Interviewer: The target is an ester cyclase from Pseudonocardiaceae: MTSVDISAEKERYTNHVAEFRRRVFVPGSLDDVREFVHDDVVDHFAPDDDPGGVAGFAKRFSSAKAALKAHEIEVVASSYDGDVLFQAILLKFEHTGEFMGMKATGKRFAIGGMDAFRFRDGKIAEHWGVYDVSKIPDLLVGTGESPGGWSTMWPKPE

The starting nanobody, numbered sequentially, is: EVQLVESGGGLVQPGGSLRLSCAASGGIRSDSYIGWFRQAPGKEREFVAAIFWSDGSPAYADSVKGRFTISADNSKNTAYLQMNSLKPEDTAVYYCAKIDFFNDRDWGQGTLVTVSS

Predicted complex (target, then binder):
């Protein structure tokens, strides 16, 4: 695929995910999850004891919103293969509640990661996620000097 | 589900040292931390230190940096907190916990550290 070859299907999936994030995650409402995601969605990022399906998927957003205020999801790069949309992202948060055992610090930080979404009949049917959590305790309550990874204070300090 | 058991607490004089252990009874995800938290009487639980399970990267609260060292022995599913130059303000019940993106934690009973003459 050349840099100018954009299928209508990739555009539809990209727009669907952008609207999902805008409606559900950034300012969003958990009531809207079923509009974008199948009830039987498979989330490969889920913990072993997850209830599964859209209920498990929504629970993770509920938990995240209790701990973090989402300011923006920056899409760094996007690629498409068949019915799967792949995206490299930066999730930009403010630490407003208890997260990873650390009480709210008010700090702004970004988690770098990758999302992949498989579509079926125009809705998300499957999700993969990998997110760089390797520096988060140091960013929030430590010195912020740990090397490696792409997660960082946001905006970056001078 | 992973069960975590703290041990190694005790009574020590100021300036002394203790080593705490956090033994896990099951598999620990590579994308998670094992962390130490502490709670002094009348105070809220606070973060002390954490180690990233996959690569051993540590994080420390400012109040313990330079005095405490966290480490892991993945072959024994155990994390350690070496506490040196202990001060009376380090007196607390120390808890270990799995820390991951899912923000789910069960707190154990902890291990008491008392720093007093």
């Amino acid at each position: 695929m050349t840099s100018v070859d954009i299928s209508a299907e990739k555009e539809r999936y990209t727009n669907h995910v952008a609207e999902f994030r805008r409606r559900v995650f950034v300012p969003g409402s958990l009531d809207d999850v079923r509009e974008f995601v199948h009830d039987d969605v498979v989330d490969h990022f889920a913990p072993d004891d997850d209830p599964g399906g859209v209920a498990g998927f929504a629970k993770r957003f509920s938990s995240a919103k209790a701990a973090l205020k989402a300011h923006e999801i920056e899409v760094v790069a996007s690629s498409y293969d068949g019915d799967v949309l792949f995206q490299a992202i930066l999730l930009k948060f403010e630490h407003t509640g208890e997260f990873m055992g650390m009480k709210a610090t008010g700090k702004r930080f970004a988690i770098g990661g990758m999302d992949a979404f498989r579509f079926r009949d125009g809705k998300i049917a499957e999700h993969w996620g990998v997110y760089d959590v390797s520096k988060i305790p140091d960013l929030l309550v430590g010195t912020g000097e740990s090397p490696g990874g792409w997660s960082t204070m946001w905006p970056k300090p001078e | 589900e992973v069960q975590l058991v703290e041990s190694g607490g005790g009574l020590v004089q100021p300036g002394g040292s203790l080593r705490l252990s956090c033994a896990a009874s099951g598999g620990i995800r590579s994308d998670s931390y094992i962390g130490w938290f502490r709670q002094a009487p009348g105070k809220e639980r606070e973060f002390v230190a954490a180690i990233f399970w996959s690569d051993g990267s540590p994080a420390y609260a400012d109040s313990v940096k330079g005095r405490f060292t966290i480490s892991a022995d993945n072959s024994k599913n155990t994390a350690y907190l070496q506490m040196n130059s202990l001060k009376p303000e380090d007196t607390a019940v120390y808890y270990c916990a799995k820390i991951d993106f899912f923000n789910d934690r069960d707190w154990g009973q902890g291990t008491l550290v008392t720093v007093s003459s």

Designer: All structures and binding outcomes here are computed, not measured.

Interviewer: Tell me whether changing the binder's phenylalanine 102 to tyrosine and asparagine 103 to phenylalanine affects binding.

Designer: It seems to: predicted binding weakens. In CDR3, Tyr102 bonds to the target's Phe45 backbone but leaves Arg60. Phe103 gives up hydrogen bonds to the target's Glu98 and Met100 backbone, which its new nonpolar contacts may not repay.

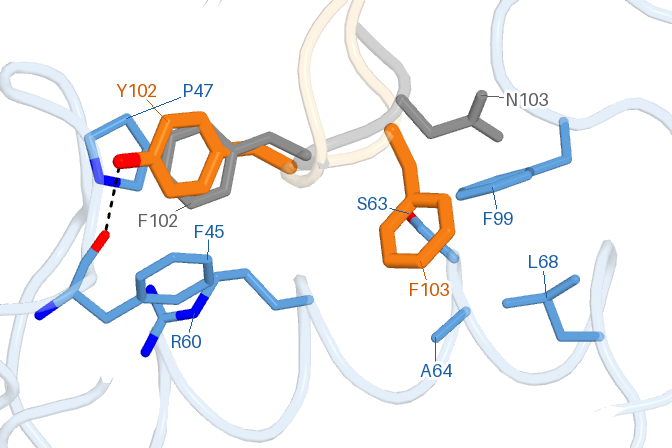
Phenylalanine 102 to tyrosine and asparagine 103 to phenylalanine, old side chains gray and new orange, with target Phe45, Arg60 and Phe99 blue. In every panel, a dashed line is a polar contact in that particular model; the discussion ignores those that don't recur across predictions.

Interviewer: What follows from those changes plus serine 57 to tyrosine?

Designer: Nothing, by prediction, so the start remains the running best. Ser57 in CDR2 had no steady partner, whereas Tyr57 reaches the target's Lys135 and Pro147 and hydrogen-bonds to Asp138. That apparently offsets the other changes.

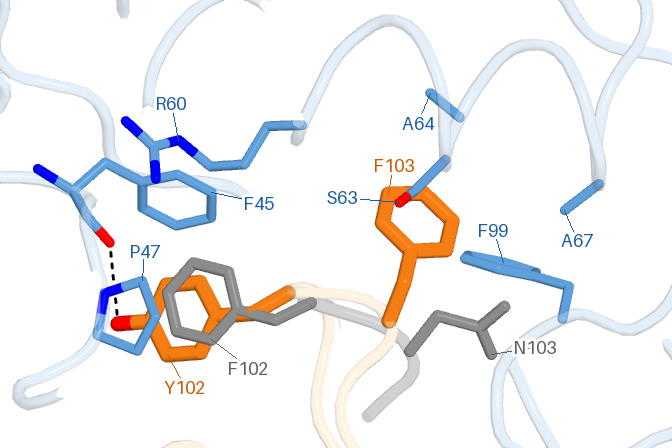
Phenylalanine 102 to tyrosine and asparagine 103 to phenylalanine near target Phe45, Ala64 and Ala67.

Interviewer: Is binding impaired by phenylalanine 52 to leucine with arginine 105 to tyrosine?

Designer: Yes, impaired in the prediction. Leu52 in CDR2 keeps the target's Val133 and Ser134. Tyr105 in CDR3 trades a salt bridge with the target's Glu98 for backbone hydrogen bonds. Either the lost charge or the lost ring could be responsible.

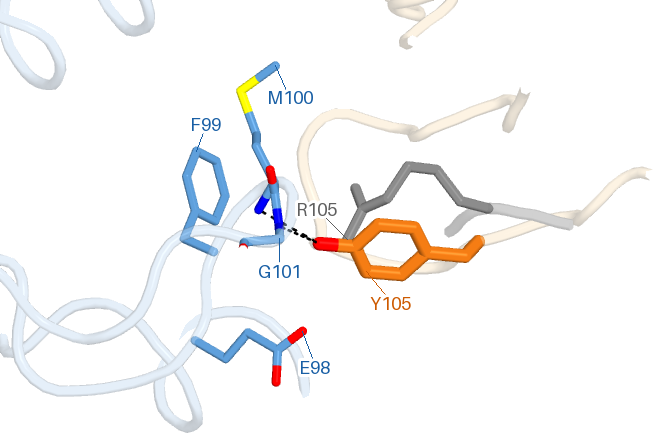
Arginine 105 to tyrosine near target Glu98, Met100 and Gly101.

Interviewer: Is tyrosine 33 to histidine with alanine 50 to leucine harmful or helpful?

Designer: Neither, the model suggests, so neither is kept. His33 in CDR1 loses tyrosine's hydrogen bonds to the target's backbone from Val133 to Lys135. Leu50 in CDR2 sits more fully against the target's Pro137, perhaps compensating.

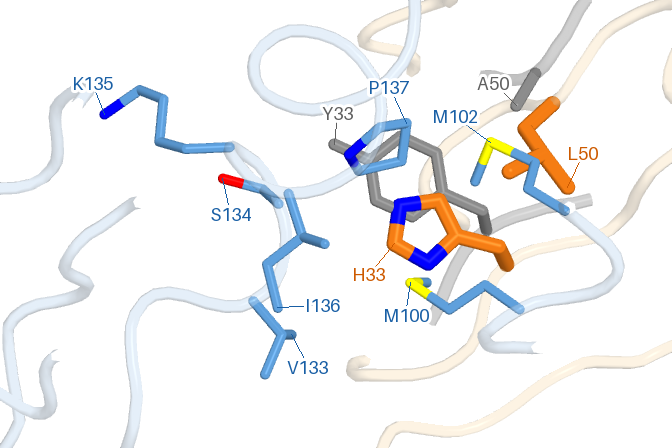
Tyrosine 33 to histidine and alanine 50 to leucine near target Val133 and Pro137.

Interviewer: Are phenylalanine 52 to leucine, aspartate 100 to tyrosine and phenylalanine 102 to leucine expected to increase affinity?

Designer: No; a decrease is expected. Tyr100 reaches the target's Pro47, but Leu52 loses Val133, and Leu102 exchanges a broad patch around Phe45 for Ala64 alone. Reduced burial may explain it.

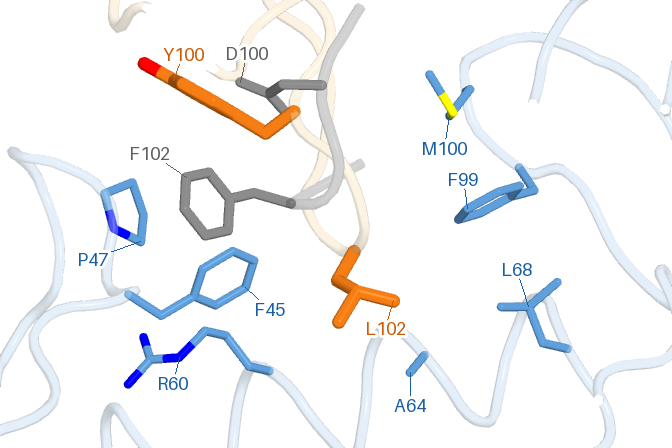
Phenylalanine 102 to leucine and aspartate 100 to tyrosine near target Phe45, Pro47 and Ala64.

Interviewer: Tell me plainly whether tyrosine 33 to leucine, alanine 59 to valine and phenylalanine 101 to alanine help or harm.

Designer: They harm predicted binding greatly, leaving no reliable pose. Phe101 in CDR3 had nestled among the target's Phe45, Phe99, Ile111 and Val133. Alanine would leave that hydrophobic pocket largely empty, though the other changes may contribute.

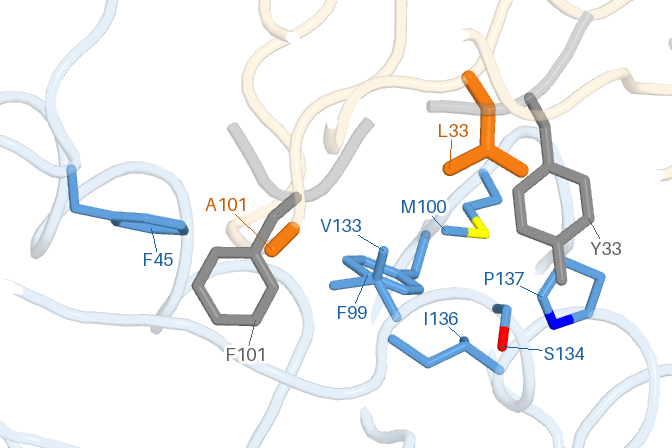
Tyrosine 33 to leucine and phenylalanine 101 to alanine near target Phe45, Phe99 and Val133.

Interviewer: Does isoleucine 99 to tyrosine with aspartate 100 to methionine affect binding?

Designer: It doesn't appear to in the model. Tyr99 adds hydrogen bonds to the target's Met100 and Gly101 backbone, and the binder's new methionine meets Pro47. Contacts fade elsewhere, perhaps cancelling the gains. The start stays the running best.

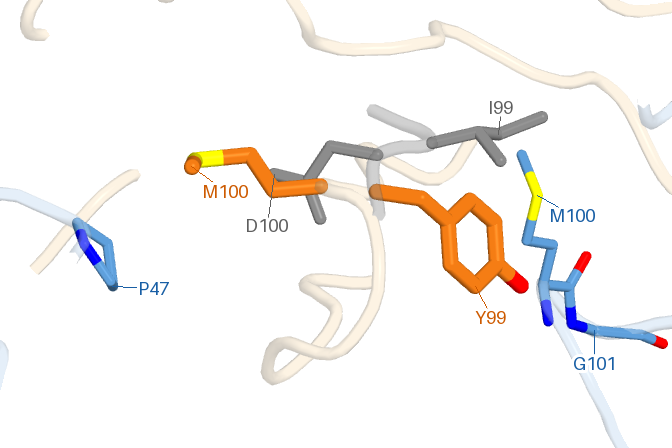
Isoleucine 99 to tyrosine and aspartate 100 to methionine near target Pro47, Met100 and Gly101.

Interviewer: Give me a verdict on aspartate 31 to tyrosine, alanine 50 to aspartate and phenylalanine 52 to leucine.

Designer: Decline, predicted to be steep. No dependable pose emerges, so contacts cannot explain it. Ala50 grazed the target's Pro137, and a charge beside that nonpolar ring could be costly.

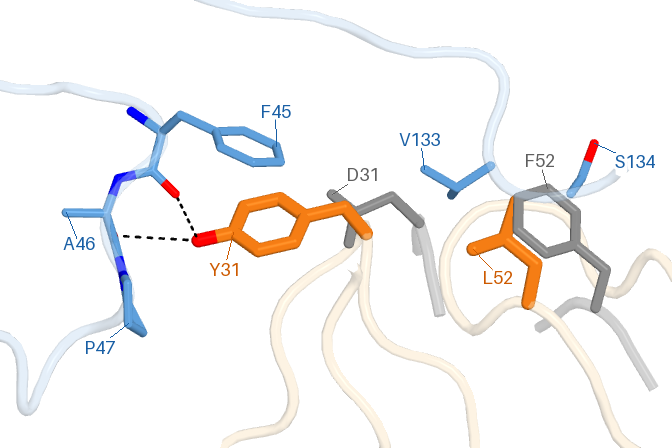
Aspartate 31 to tyrosine and phenylalanine 52 to leucine near target Phe45, Val133 and Ser134.

Interviewer: Is binding impaired by serine 57 to tyrosine with asparagine 103 to phenylalanine?

Designer: Not at all; it's predicted to be enhanced, making this the running best. Tyr57 again bonds to the target's Asp138, while Phe103 now lies against Phe45, Pro47 and Arg60. Only position 102 differs from round two, so phenylalanine apparently suits it better than tyrosine here.

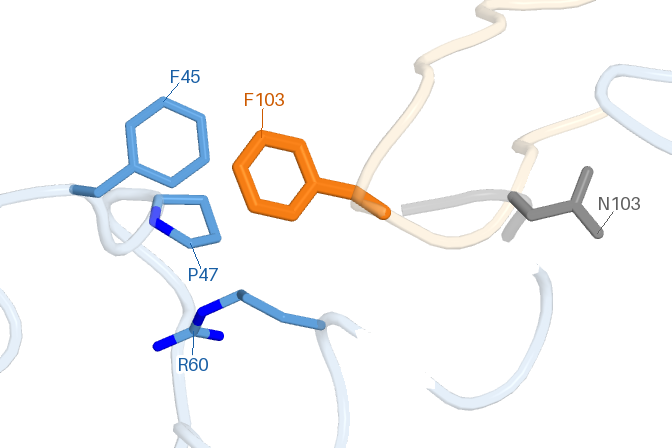
Asparagine 103 to phenylalanine near target Phe45, Pro47 and Arg60, with the old binder overlaid on the new pose.

Interviewer: Is tyrosine 33 to threonine with phenylalanine 103 to tyrosine harmful or helpful?

Designer: Helpful, by prediction, and both join the running best. Thr33 retains only the target's Met100, so the old backbone bonds look dispensable. Tyr103 keeps a ring against the target's Pro47 and adds hydrogen bonds to Asp50 and Arg60, a plausible source of the gain.

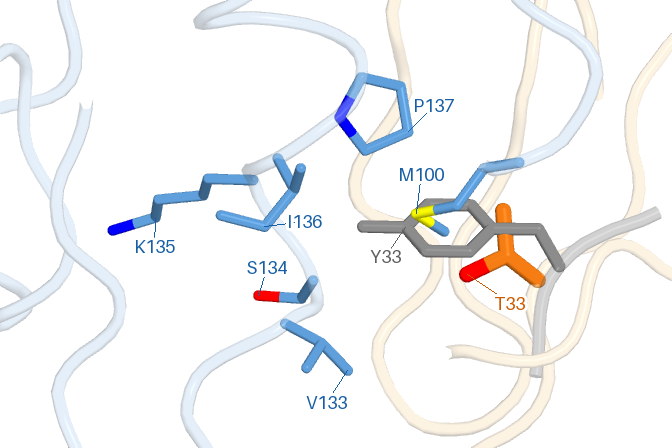
Tyrosine 33 to threonine near target Met100, Val133 and Ser134.

Interviewer: Should phenylalanine 52 to lysine, isoleucine 99 to valine and phenylalanine 102 to asparagine increase affinity?

Designer: No; a decrease is expected. The pose moves, and although Lys52 bonds to the target's Ser146, it leaves Val133. Val99 adds Pro137, but Asn102 abandons Phe45 and Ala64. Polar replacements probably cover these nonpolar surfaces poorly.

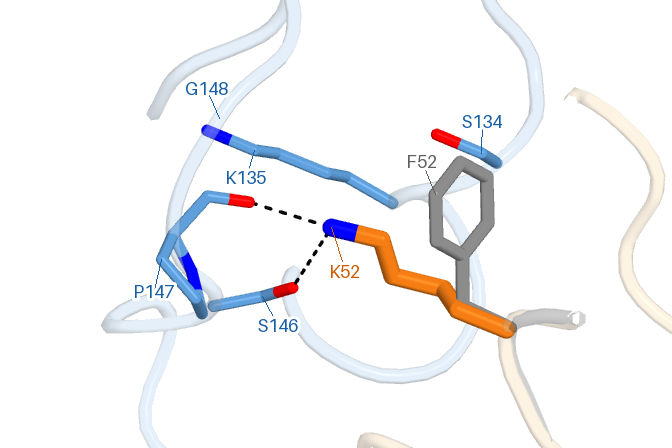
Phenylalanine 52 to lysine near target Ser134, Ser146 and Pro147, with the old binder overlaid on the new pose.

Interviewer: Plainly, does phenylalanine 52 to leucine with tyrosine 103 to methionine help or harm?

Designer: It harms modelled binding badly. The binder shifts, and Leu52 only brushes the target. Met103 moves to the target's Phe99 and Met100, giving up the bonds to Asp50 and Arg60 that tyrosine's hydroxyl probably supported.

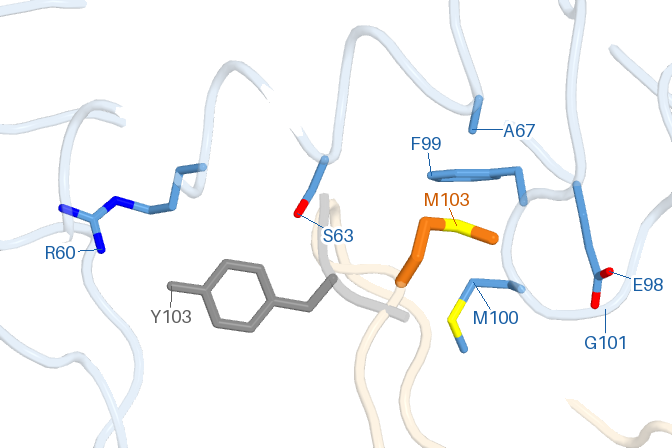
Tyrosine 103 to methionine near target Arg60, Phe99 and Met100.

Interviewer: Tell me whether phenylalanine 101 to methionine with phenylalanine 102 to isoleucine affects binding.

Designer: It seems to: predicted binding weakens sharply, with no trustworthy pose. Both rings had touched the target's Phe45. Flexible methionine may fill the neighbouring pocket poorly, but the changes cannot be separated.

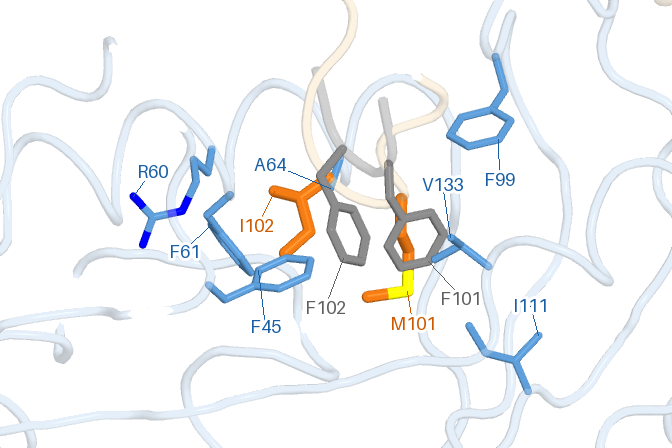
Phenylalanine 101 to methionine and phenylalanine 102 to isoleucine near target Phe45, Phe99 and Ile111.

Interviewer: What follows from tyrosine 57 to threonine with tyrosine 103 to asparagine?

Designer: Decline, a large one in the model. In a shifted pose, Thr57 loses the target's Lys135 and Asp138, while Asn103 only skims the surface. Both seem too short to reach the tyrosines' partners.

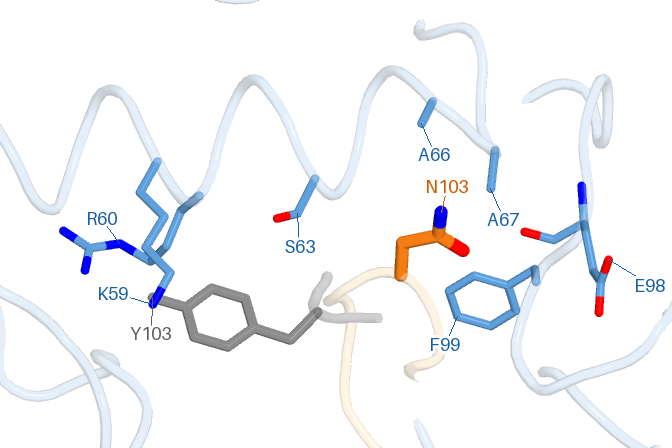
Tyrosine 103 to asparagine near target Lys59, Arg60 and Ser63.

Interviewer: Is binding impaired by phenylalanine 101 to leucine with tyrosine 103 to arginine?

Designer: Yes, severely, by prediction. Leu101 loses the target's Phe45 and Ile111 as the pose moves. Arg103 forms a salt bridge with the target's Asp49 but leaves Lys59 and Arg60, whose positive charges might repel it.

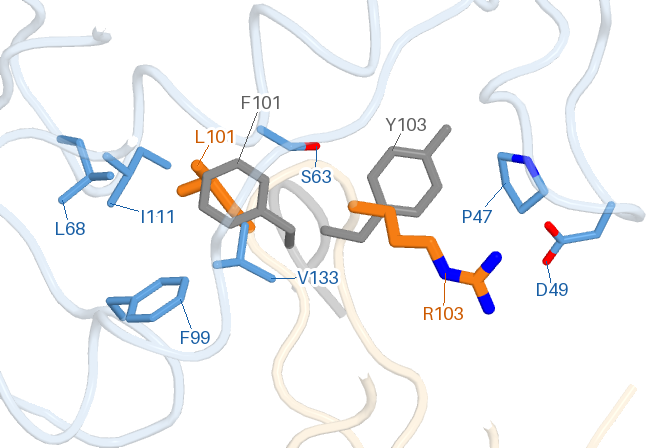
Phenylalanine 101 to leucine and tyrosine 103 to arginine near target Asp49, Phe99 and Ile111.

Interviewer: Are phenylalanine 52 to glutamine, tyrosine 57 to aspartate and phenylalanine 102 to isoleucine harmful or helpful?

Designer: Very harmful, the model suggests, and no credible pose remains. All remove rings from the interface, and Asp57 would bring negative charge near the target's Asp138.

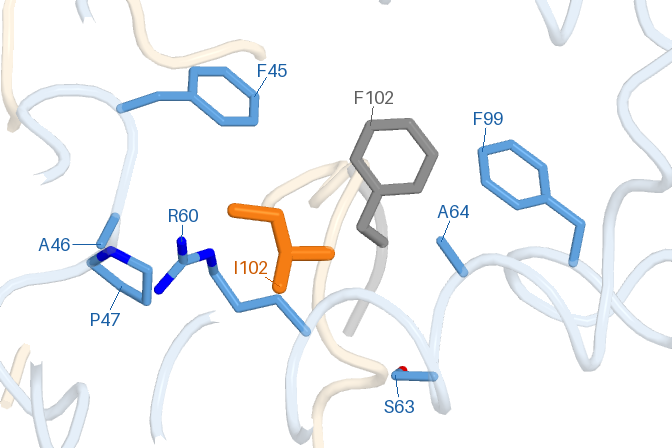
Phenylalanine 102 to isoleucine near target Phe45, Arg60 and Ala64.

Interviewer: Is phenylalanine 101 to leucine with tyrosine 103 to phenylalanine expected to increase affinity?

Designer: No; a large decrease is expected. The pose shifts, Leu101 stays in the pocket without reaching the target's Phe45, and Phe103 loses tyrosine's hydrogen bonds. Phe103 served in round nine, so suspicion leans toward Leu101.

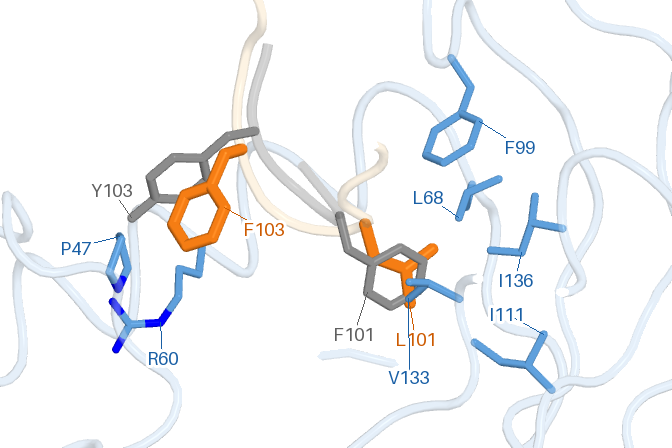
Phenylalanine 101 to leucine and tyrosine 103 to phenylalanine near target Arg60, Phe99 and Ile111.

Interviewer: Plainly, do isoleucine 99 to methionine, phenylalanine 102 to leucine and arginine 105 to methionine help or harm?

Designer: They help predicted binding, and all are kept. Met99 extends to the target's Met102, and Leu102 adds Arg60 while holding Phe45 and Ala64. Arg105 had lost its steady contacts, whereas Met105 rests against the target's Met100 and Gly101. Broader nonpolar coverage may be the shared benefit.

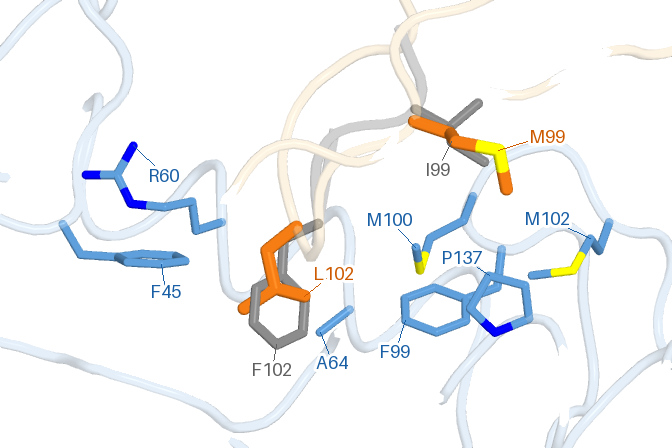
Phenylalanine 102 to leucine and isoleucine 99 to methionine near target Phe45, Ala64 and Met102.

Interviewer: Which design is best overall?

Designer: That one, predicted to bind far better than the start: EVQLVESGGGLVQPGGSLRLSCAASGGIRSDSTIGWFRQAPGKEREFVAAIFWSDGYPAYADSVKGRFTISADNSKNTAYLQMNSLKPEDTAVYYCAKMDFLYDMDWGQGTLVTVSS

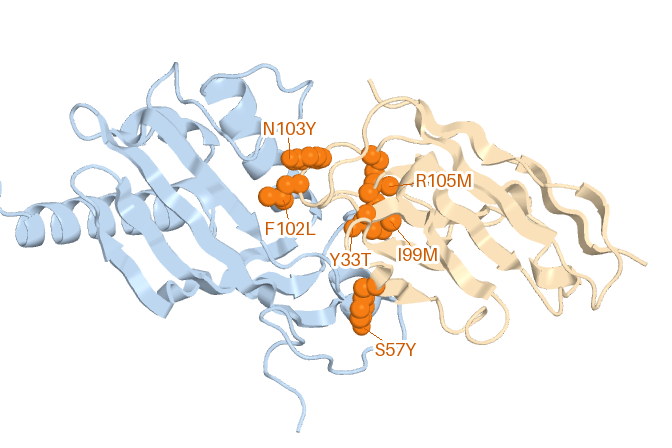
The final complex, target pale blue and binder pale orange, with side chains that differ from the start as orange spheres.

Interviewer: What does this target want from a binder?

Designer: The predictions favor Phe101 in the target's hydrophobic pocket of Phe99, Ile111 and Val133, and Phe52 against Val133 and Ser134. Every design replacing either fared worse, though neither was changed alone. They also favor tyrosines offering both a ring and a hydrogen bond, at 57 beside the target's Asp138 and at 103 beside its Phe45 loop.

Leucine or phenylalanine suits binder position 102, and methionines at 99 and 105 suit the target's loop around Met100, which framework Phe37 and Phe47 also cover. Position 33 can be small. The predictions argue against shrinking the anchoring rings, putting polar groups on nonpolar patches, or placing charges beside like charges.